Mutating a nanobody against a FaeA/PapI family regulator

The surface in question is a patch of helices and adjoining loops, where methionine, valine and leucine side chains lie beside acidic glutamates and an aspartate. It belongs to our target, a FaeA/PapI family transcriptional regulator from Enterobacteriaceae.

The target sequence is: MTSLFNMIDANRDNLSNSSGSILQGKMHTVLMVVCGAGEEGLTTREIAELSDMSVYAARNWLLKLEEEGHIYKSSRPRNTTWHVILR

The binder, a 125-residue nanobody, starts as: DVQLVESGGGLVNPGGSLRLSCAASGRSYSALTMGWFRQAPGKEREFVVAINLGGRTKDAVSLEGRFTISRDNAKNTVYLQINSLRPEDTAVYYCASGRVARLSRATEPGAWAYWGQGTLVTVSS

Modelled complex:
């Protein structure tokens, strides 16, 4: 819980100081949505809607965040949801 | 838990404008959707407008576009701009927060997990 807060705050500060890839801002927005999802997680479609982007764009950001070790997907029967990796 | 604090209420003349603010603190990252409701004396709380984290909005059709929401994600703050104020806009305005994934569900007070204490707007008659 605490390390998640620190990660979100550090990413926010870095993005605010960046010369400003709008793509970094969208990745941060997707991460914030997944962080707010709680233990239930959210589907890719729900994340796309909350982030105001296409499902395709959200999926690409989610895959990048997974590759970087910030989130994981869980494939329960019939549903795939995204979750924050907590330490 | 998210704590919501509204500000900016007051007395205004008809036809005037007012901007309300709502700052989210605590577990503010869980404020995925934020919105405004209002409650006039003797009436039920009614939906005004909502915005999600990505910036998409929904407003109550009956309010004729006079109510505009915006948010500053860096400050975890949402704003409600109220234009062309009318005496019937007199109400306590409440900020709300929740995980409302579909904005079509935003009109239901039960969809919202956290509420502010409200700020009073009085439009003189």
């Amino acid at each position: 819980m605490t390390s998640l807060f620190n990660m979100i705050d550090a990413n926010r500060d870095n993005l605010s100081n960046s010369s400003g890839s709008i793509l970094q801002g969208k990745m941060h927005t997707v991460l914030m949505v997944v962080c707010g999802a709680g233990e239930e997680g959210l589907t890719t479609r729900e994340i796309a809607e909350l982030s105001d982007m296409s499902v395709y764009a959200a999926r690409n950001w989610l895959l990048k965040l997974e590759e970087e070790g910030h989130i994981y997907k869980s494939s329960r029967p019939r549903n795939t949801t995204w979750h924050v990796i907590l330490r | 838990d998210v704590q919501l604090v509204e500000s900016g209420g007051g007395l205004v003349n008809p036809g005037g404008s007012l901007r309300l603010s709502c700052a989210a603190s605590g577990r503010s990252y869980s404020a995925l959707t934020m919105g405004w409701f209002r409650q006039a004396p003797g009436k039920e709380r009614e939906f005004v407008v909502a915005i999600n984290l990505g910036g998409r909005t929904k407003d109550a059709v009956s309010l004729e576009g006079r109510f505009t929401i915006s948010r500053d994600n860096a400050k975890n703050t949402v704003y409600l701009q109220i234009n062309s104020l009318r005496p019937e806009d007199t109400a306590v305005y409440y900020c709300a927060s929740g995980r409302v994934a579909r904005l079509s569900r935003a009109t239901e007070p039960g969809a919202w997990a956290y509420w502010g204490q409200g700020t009073l707007v009085t439009v003189s008659s």

Every structure and every effect on binding described here comes from computation, not experiment. Each design is made from, and compared with, the best one so far, which we call the template. Numbering runs sequentially along each chain and follows no antibody scheme. Target residues are always marked as such; the rest belong to the binder's three recognition loops, CDR1 to CDR3, or its framework.

1. True or false: N52T in CDR2, with R105G in CDR3, would boost predicted affinity? The starting design has no reliable placement from which to read their old contacts. True, it goes up sharply, and this becomes the template. T52 lies against target L50 and hydrogen-bonds to its backbone, while G105 makes no lasting contact. Threonine's methyl and hydroxyl plausibly suit that double job, but either mutation could be responsible.

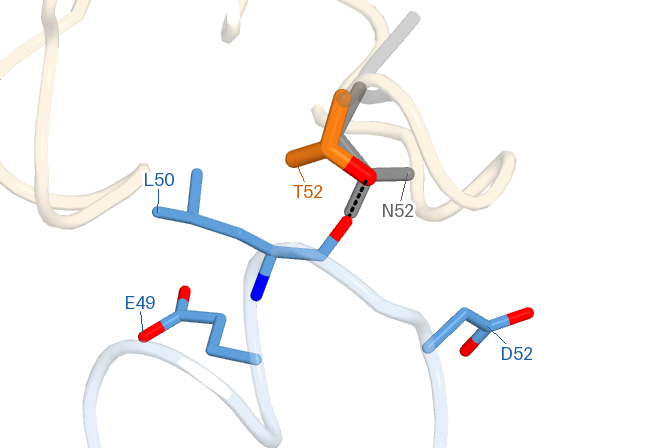
N52T beside target E49, L50 and D52, with the old side chain gray, the new one orange and target residues blue. Only one of the repeated predictions is pictured each time, with dashes for its possible hydrogen bonds; only those that persist from model to model count as bonds in the text.

2. What happens when Y29E, G54W, G55H and A101K come in together? Y29 rests on target F5, G54 shares a backbone hydrogen bond with target L50, G55 grazes target D52, and A101 meets target E46. Predicted affinity falls steeply, and no convincing complex forms. Tryptophan may crowd the close backbone contact, though there are four suspects.

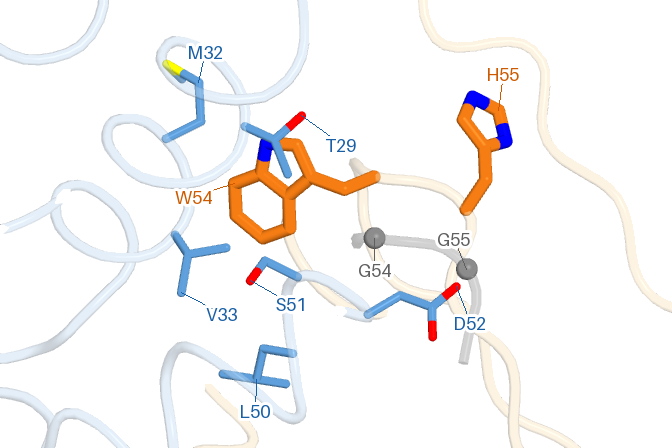
G54W and G55H, with target residues including L50, S51 and D52.

3. If we swap in R56N and R102H, does the binder hold on any differently? R56 lies along target E49 and D52, forming a salt bridge with the latter, while R102 only brushes target R45, E46 and E49. Not really; the modelled hold is about the same, and the template stays. N56 touches target D52 and hydrogen-bonds to the backbone of target E49, and H102 meets and hydrogen-bonds to target E46. These bonds may offset the lost salt bridge.

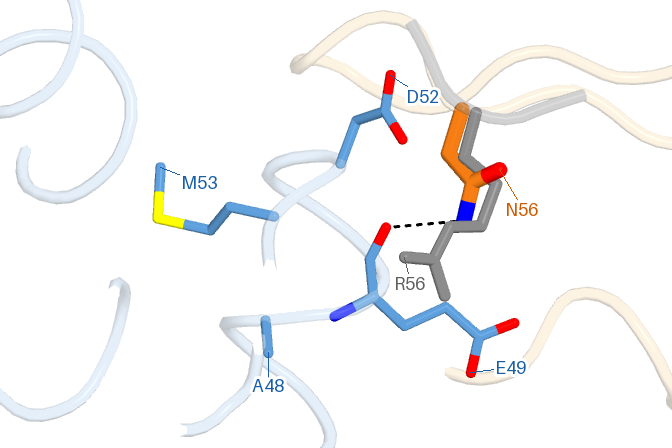
R56N among target A48, E49, D52 and M53.

4. Is it true that G54I with L103Y would raise affinity? The backbones of G54 and L103 hydrogen-bond to target L50 and E49, respectively. No, computed affinity goes far down, and the binder has no dependable placement. A branched isoleucine may not fit where glycine does, but the tyrosine could also contribute.

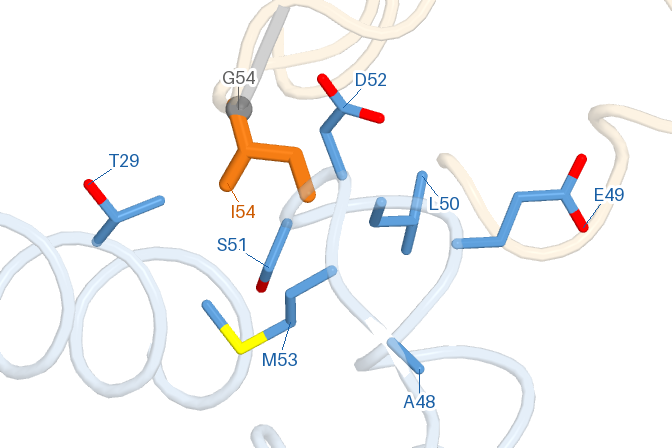
G54I overlaid on the earlier design's pose, near target T29, L50 and S51.

5. What becomes of affinity with A101P, at a CDR3 alanine that sits against target E46? It is predicted to rise, and the template takes on the mutation. Proline keeps that contact, and nearby R99 now settles against target E40. Since proline's ring restricts the backbone, it probably steadies the loop in a useful shape.

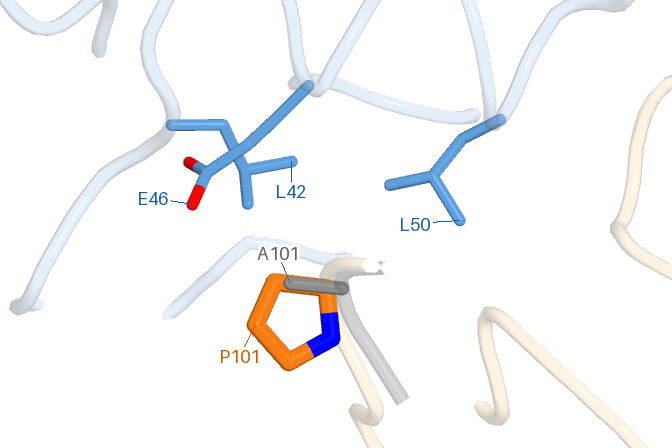
A101P beside target L42, E46 and L50.

6. Does the grip change with E108R, which reverses the charge of a CDR3 residue with no lasting target contact? Not appreciably, by prediction, so the template keeps E108. Arginine finds no steady partner either, suggesting that a positive charge does little unless it reaches the target's acidic groups.

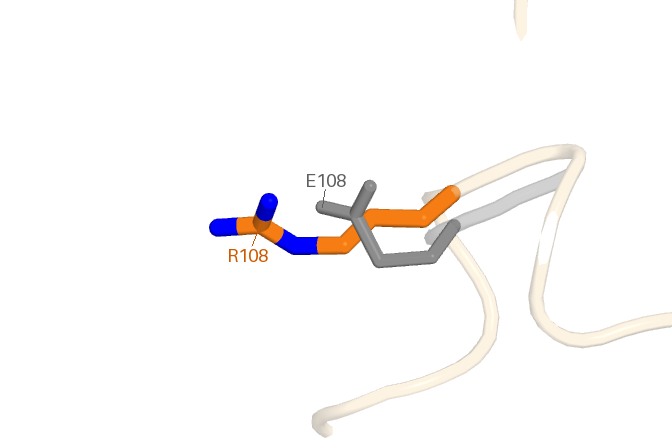
E108R, with no target residue near enough to draw.

7. True or false: S28H and L103R would strengthen binding? S28, in CDR1, skims target S3 and L4, while L103 leans on target E49 and bonds to it through its own backbone. False; predicted affinity goes down. H28 has no steady contact and R103 scarcely reaches target E49, although Y29 gains contact with target F5 and R99 with target A37. Losing leucine's fit may cost more than an opposite charge repays.

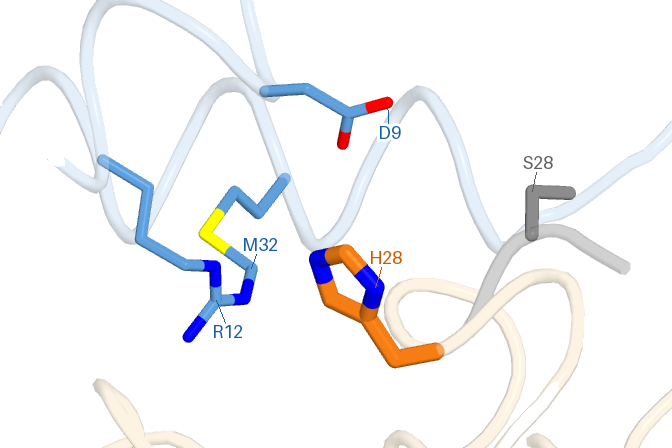
S28H, with the old binder overlaid on the new pose, near target D9, R12 and M32.

8. What happens with T33V, L53W, P101A and R102D? T33 grazes target L50, L53 nestles against target M32 and V33, and P101 and R102 both meet target E46, the arginine through a salt bridge. Computed affinity falls. V33, W53 and A101 keep the same partners, but D102 sits against the like charge of target E49, and R99 and L103 lose their packing. Repulsion and a looser CDR3 are plausible causes.

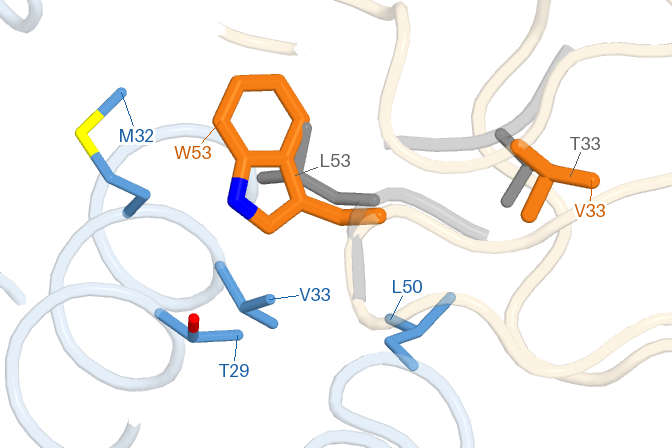
L53W and T33V with target T29, M32, V33 and L50.

9. If G54F alone replaces the glycine bonded to the backbone of target L50, is the hold any different? Yes, it is predicted to be far weaker, with no credible bound arrangement. Here position 54 is isolated as the cause. Probably there is no room for a ring, or the loop needs backbone angles that glycine adopts most easily.

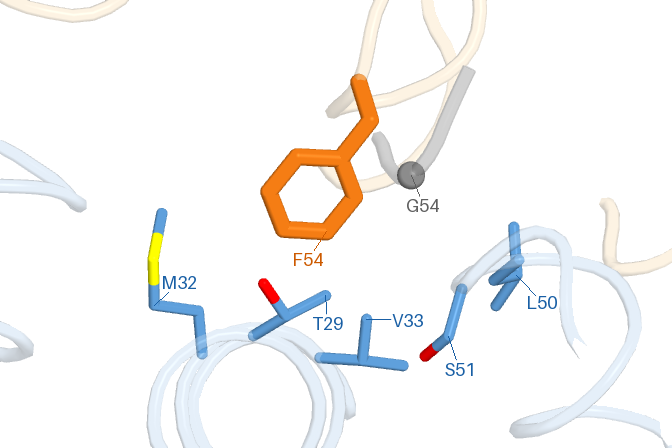
G54F among target T29, M32, V33, L50 and S51.

10. Is it true that L32P, G55I, R99Y and L103R would boost affinity? L32 covers target V33 and G36, G55 brushes target D52, and L103 engages target E49. R99 forms a salt bridge with target E40 and hydrogen-bonds to the backbone of target A37 and G41. No, modelled affinity plunges, leaving no trustworthy complex. Tyrosine cannot reproduce arginine's charged network, which may be part of the reason.

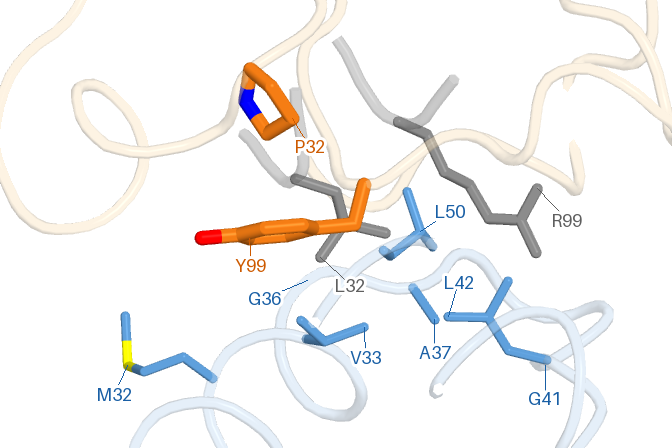
R99Y and L32P, with target residues including V33, G36, A37 and G41.

11. What do S30D and T52R do to affinity? S30 lightly touches target L4 and G36, while T52 both rests on and bonds to target L50. Predicted affinity falls a long way, and the binder's position becomes uncertain. Arginine may be too long for threonine's place, and aspartate adds negative charge near an acidic surface.

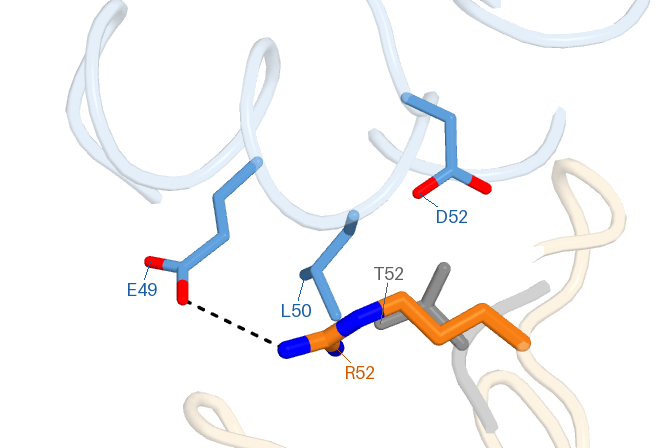
T52R beside target E49, L50 and D52.

12. Does the binder hold differently with G54H and R56N? G54 pairs with the backbone of target L50, and R56 contacts target E49, D52 and the backbone of target M53. Yes, the computed hold is much weaker, with no reliable placement. Because R56N is tolerated in design 3, albeit in different company, suspicion falls mainly on losing the glycine.

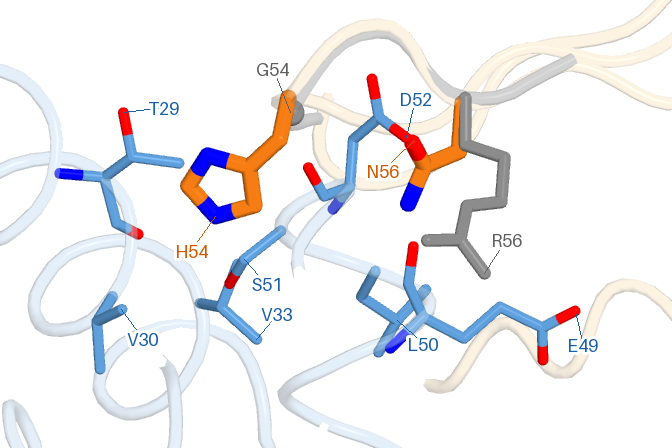
G54H and R56N overlaid on the earlier design's pose, near target E49, L50 and D52.

13. True or false: S30R, L53M, P101N and R102K would improve affinity? S30 skims target L4 and G36, L53 lies on target M32 and V33, and P101 and R102 engage target E46. False; predicted affinity drops sharply, and no clear complex emerges. Losing proline's stiffness is one candidate, but even the conservative methionine and lysine mutations cannot be cleared.

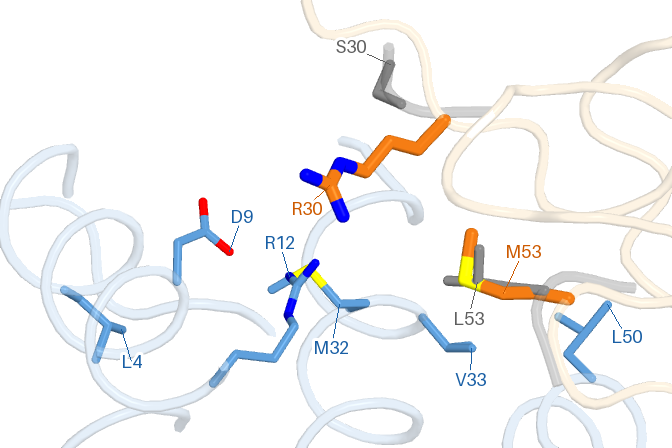
L53M and S30R, with target residues including L4, M32 and V33.

14. What happens when T52V and L103H replace residues that touch and hydrogen-bond to target L50 and E49, respectively? Expected affinity falls. V52 still touches target L50 but lacks the hydroxyl for the bond, H103 has no steady partner, and R99 loses its packing against target E40. A new backbone bond between L53 and target L50 apparently fails to compensate.

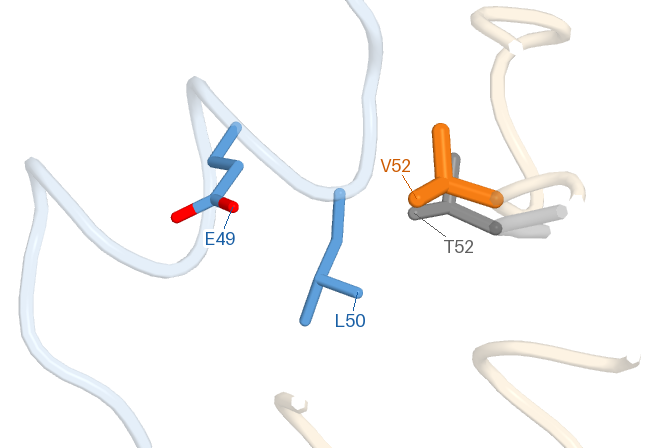
T52V beside target E49 and L50.

15. If we swap in only R102D, at the arginine that forms a salt bridge with target E46, does the grip change? Yes, the predicted grip weakens greatly, and the binder finds no convincing position. Repulsion from target E46 and E49 is the likely reason. The contacts do not explain why design 8, which includes this mutation, suffers less.

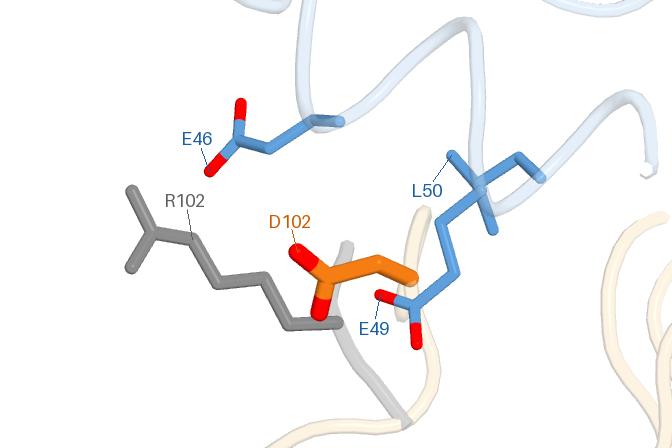
R102D overlaid on the earlier design's pose, near target E46, E49 and L50.

16. Is it true that S30K, L32F, T52S and G55A would tighten binding? S30 brushes target L4 and G36, L32 rests on target V33 and G36, T52 bonds to target L50, and G55 grazes target D52. No, computed affinity goes far down, without a dependable complex. Serine drops threonine's methyl and phenylalanine needs more room than leucine, so poorer fit is plausible, though no mutation is isolated.

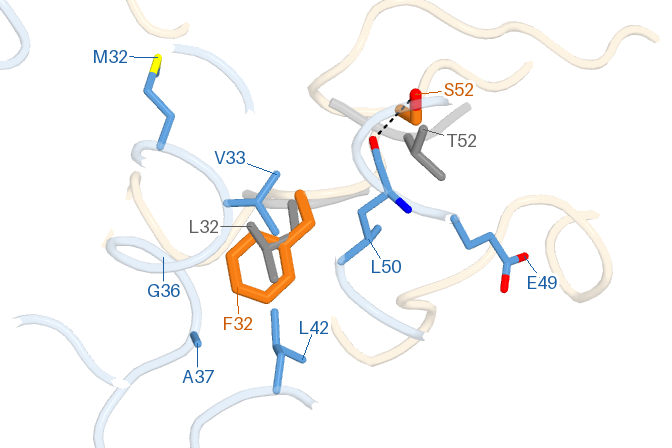
L32F and T52S, with target residues including V33, G36 and L50.

17. What does P101G do, at the proline lying against target E46? Predicted affinity falls steeply, and no bound arrangement is reliable. Proline, alanine and glycine thus fare progressively worse as backbone freedom grows and side-chain surface shrinks, which suggests that stiffness, packing or both matter here.

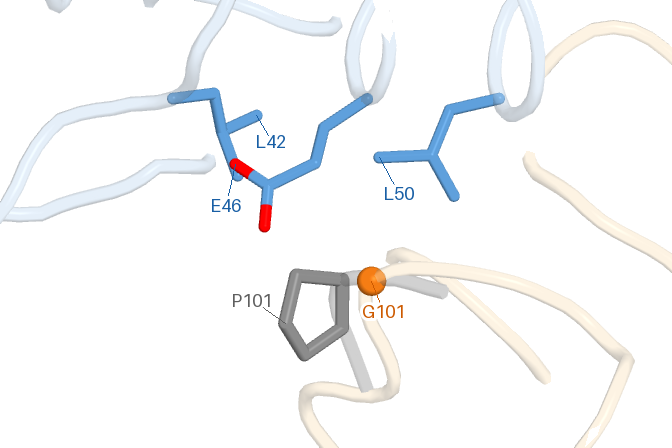
P101G beside target L42, E46 and L50.

18. Is the hold different with T52H and P101H, at residues that sit on target L50 and E46, respectively? Yes, it is modelled as far weaker. H52 touches target E49 and L50 and bonds to the former's backbone, while H101 meets target L42 and E46. Y29 and N73 gain contacts, but R56, R99 and L103 lose packing against the target's glutamates. The larger rings seem to shift the binder into a poorer fit.

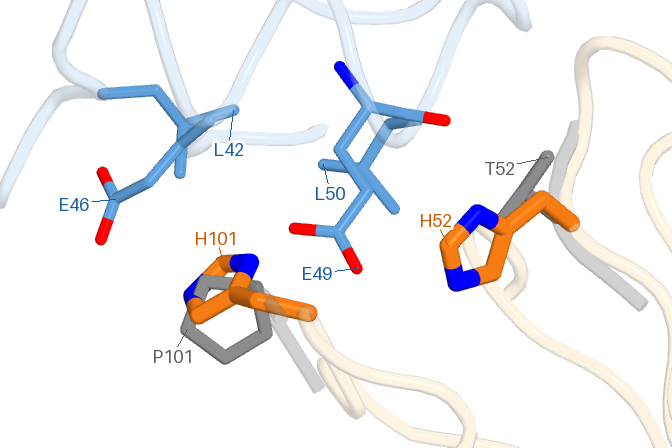
P101H and T52H with target L42, E46, E49 and L50.

19. True or false: S28T, S30P, E108R and G110E would boost affinity? S28 skims target S3 and L4, S30 skims target L4 and G36, and the other two make no lasting contact. True, predicted affinity goes up, and all four enter the template. P30 now presses against target M32, while T28, R108 and E110 have no steady partners. Proline may add nonpolar contact and stiffen CDR1, but its share is not isolated.

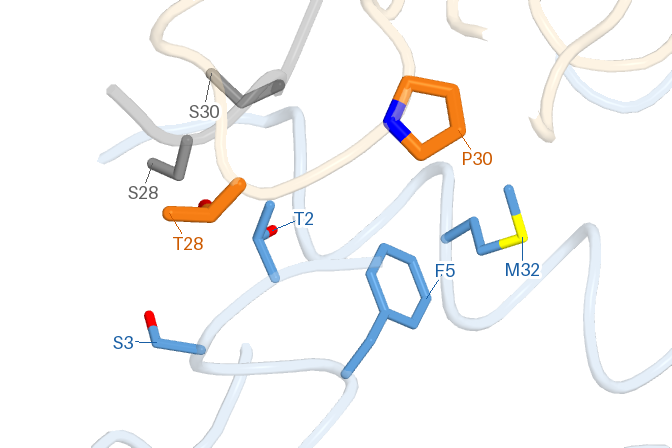
S30P and S28T, with the old binder overlaid on the new pose, near target S3, F5 and M32.

Design 19 is the best overall, carrying S28T, S30P, N52T, A101P, R105G, E108R and G110E. It is predicted to bind far better than the start, with moderate confidence in the modelled interface.

Its sequence is: DVQLVESGGGLVNPGGSLRLSCAASGRTYPALTMGWFRQAPGKEREFVVAITLGGRTKDAVSLEGRFTISRDNAKNTVYLQINSLRPEDTAVYYCASGRVPRLSGATRPEAWAYWGQGTLVTVSS

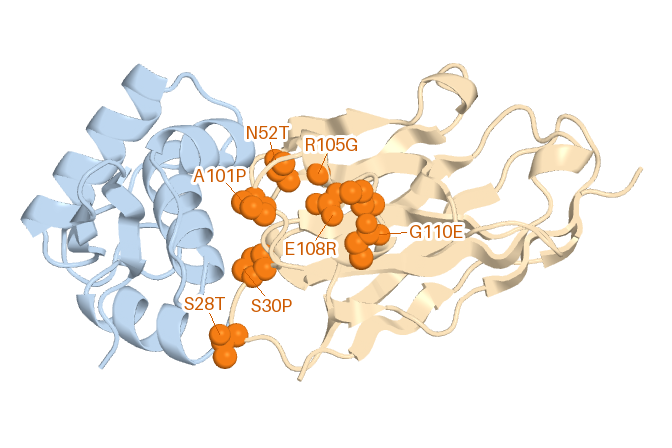
The whole final complex, with the target pale blue, the binder pale orange and side chains that differ from the start as orange spheres.

So what does this target want from a binder? Over target M32, V33, G36 and L50, the predictions favor nonpolar side chains of modest size, supplied by P30, L32 and L53. At the backbone of target L50 they favor a close approach by CDR2, with threonine at 52 to pack and hydrogen-bond, and glycine at 54.

Along the acidic part of the surface, the favored design pairs R99 with target E40, R102 with target E46 and R56 with target D52, although hydrogen-bonding residues at 56 and 102 together do about as well in an earlier template. Proline is preferred at 101, and leucine at 103 keeps CDR3 against target E49, though it is only ever replaced alongside other mutations.

The predictions argue most directly against bulk at 54, glycine at 101 and negative charge at 102. Combined mutations also caution against large side chains at 52, and against new contacts that come at the cost of those with the target's glutamates.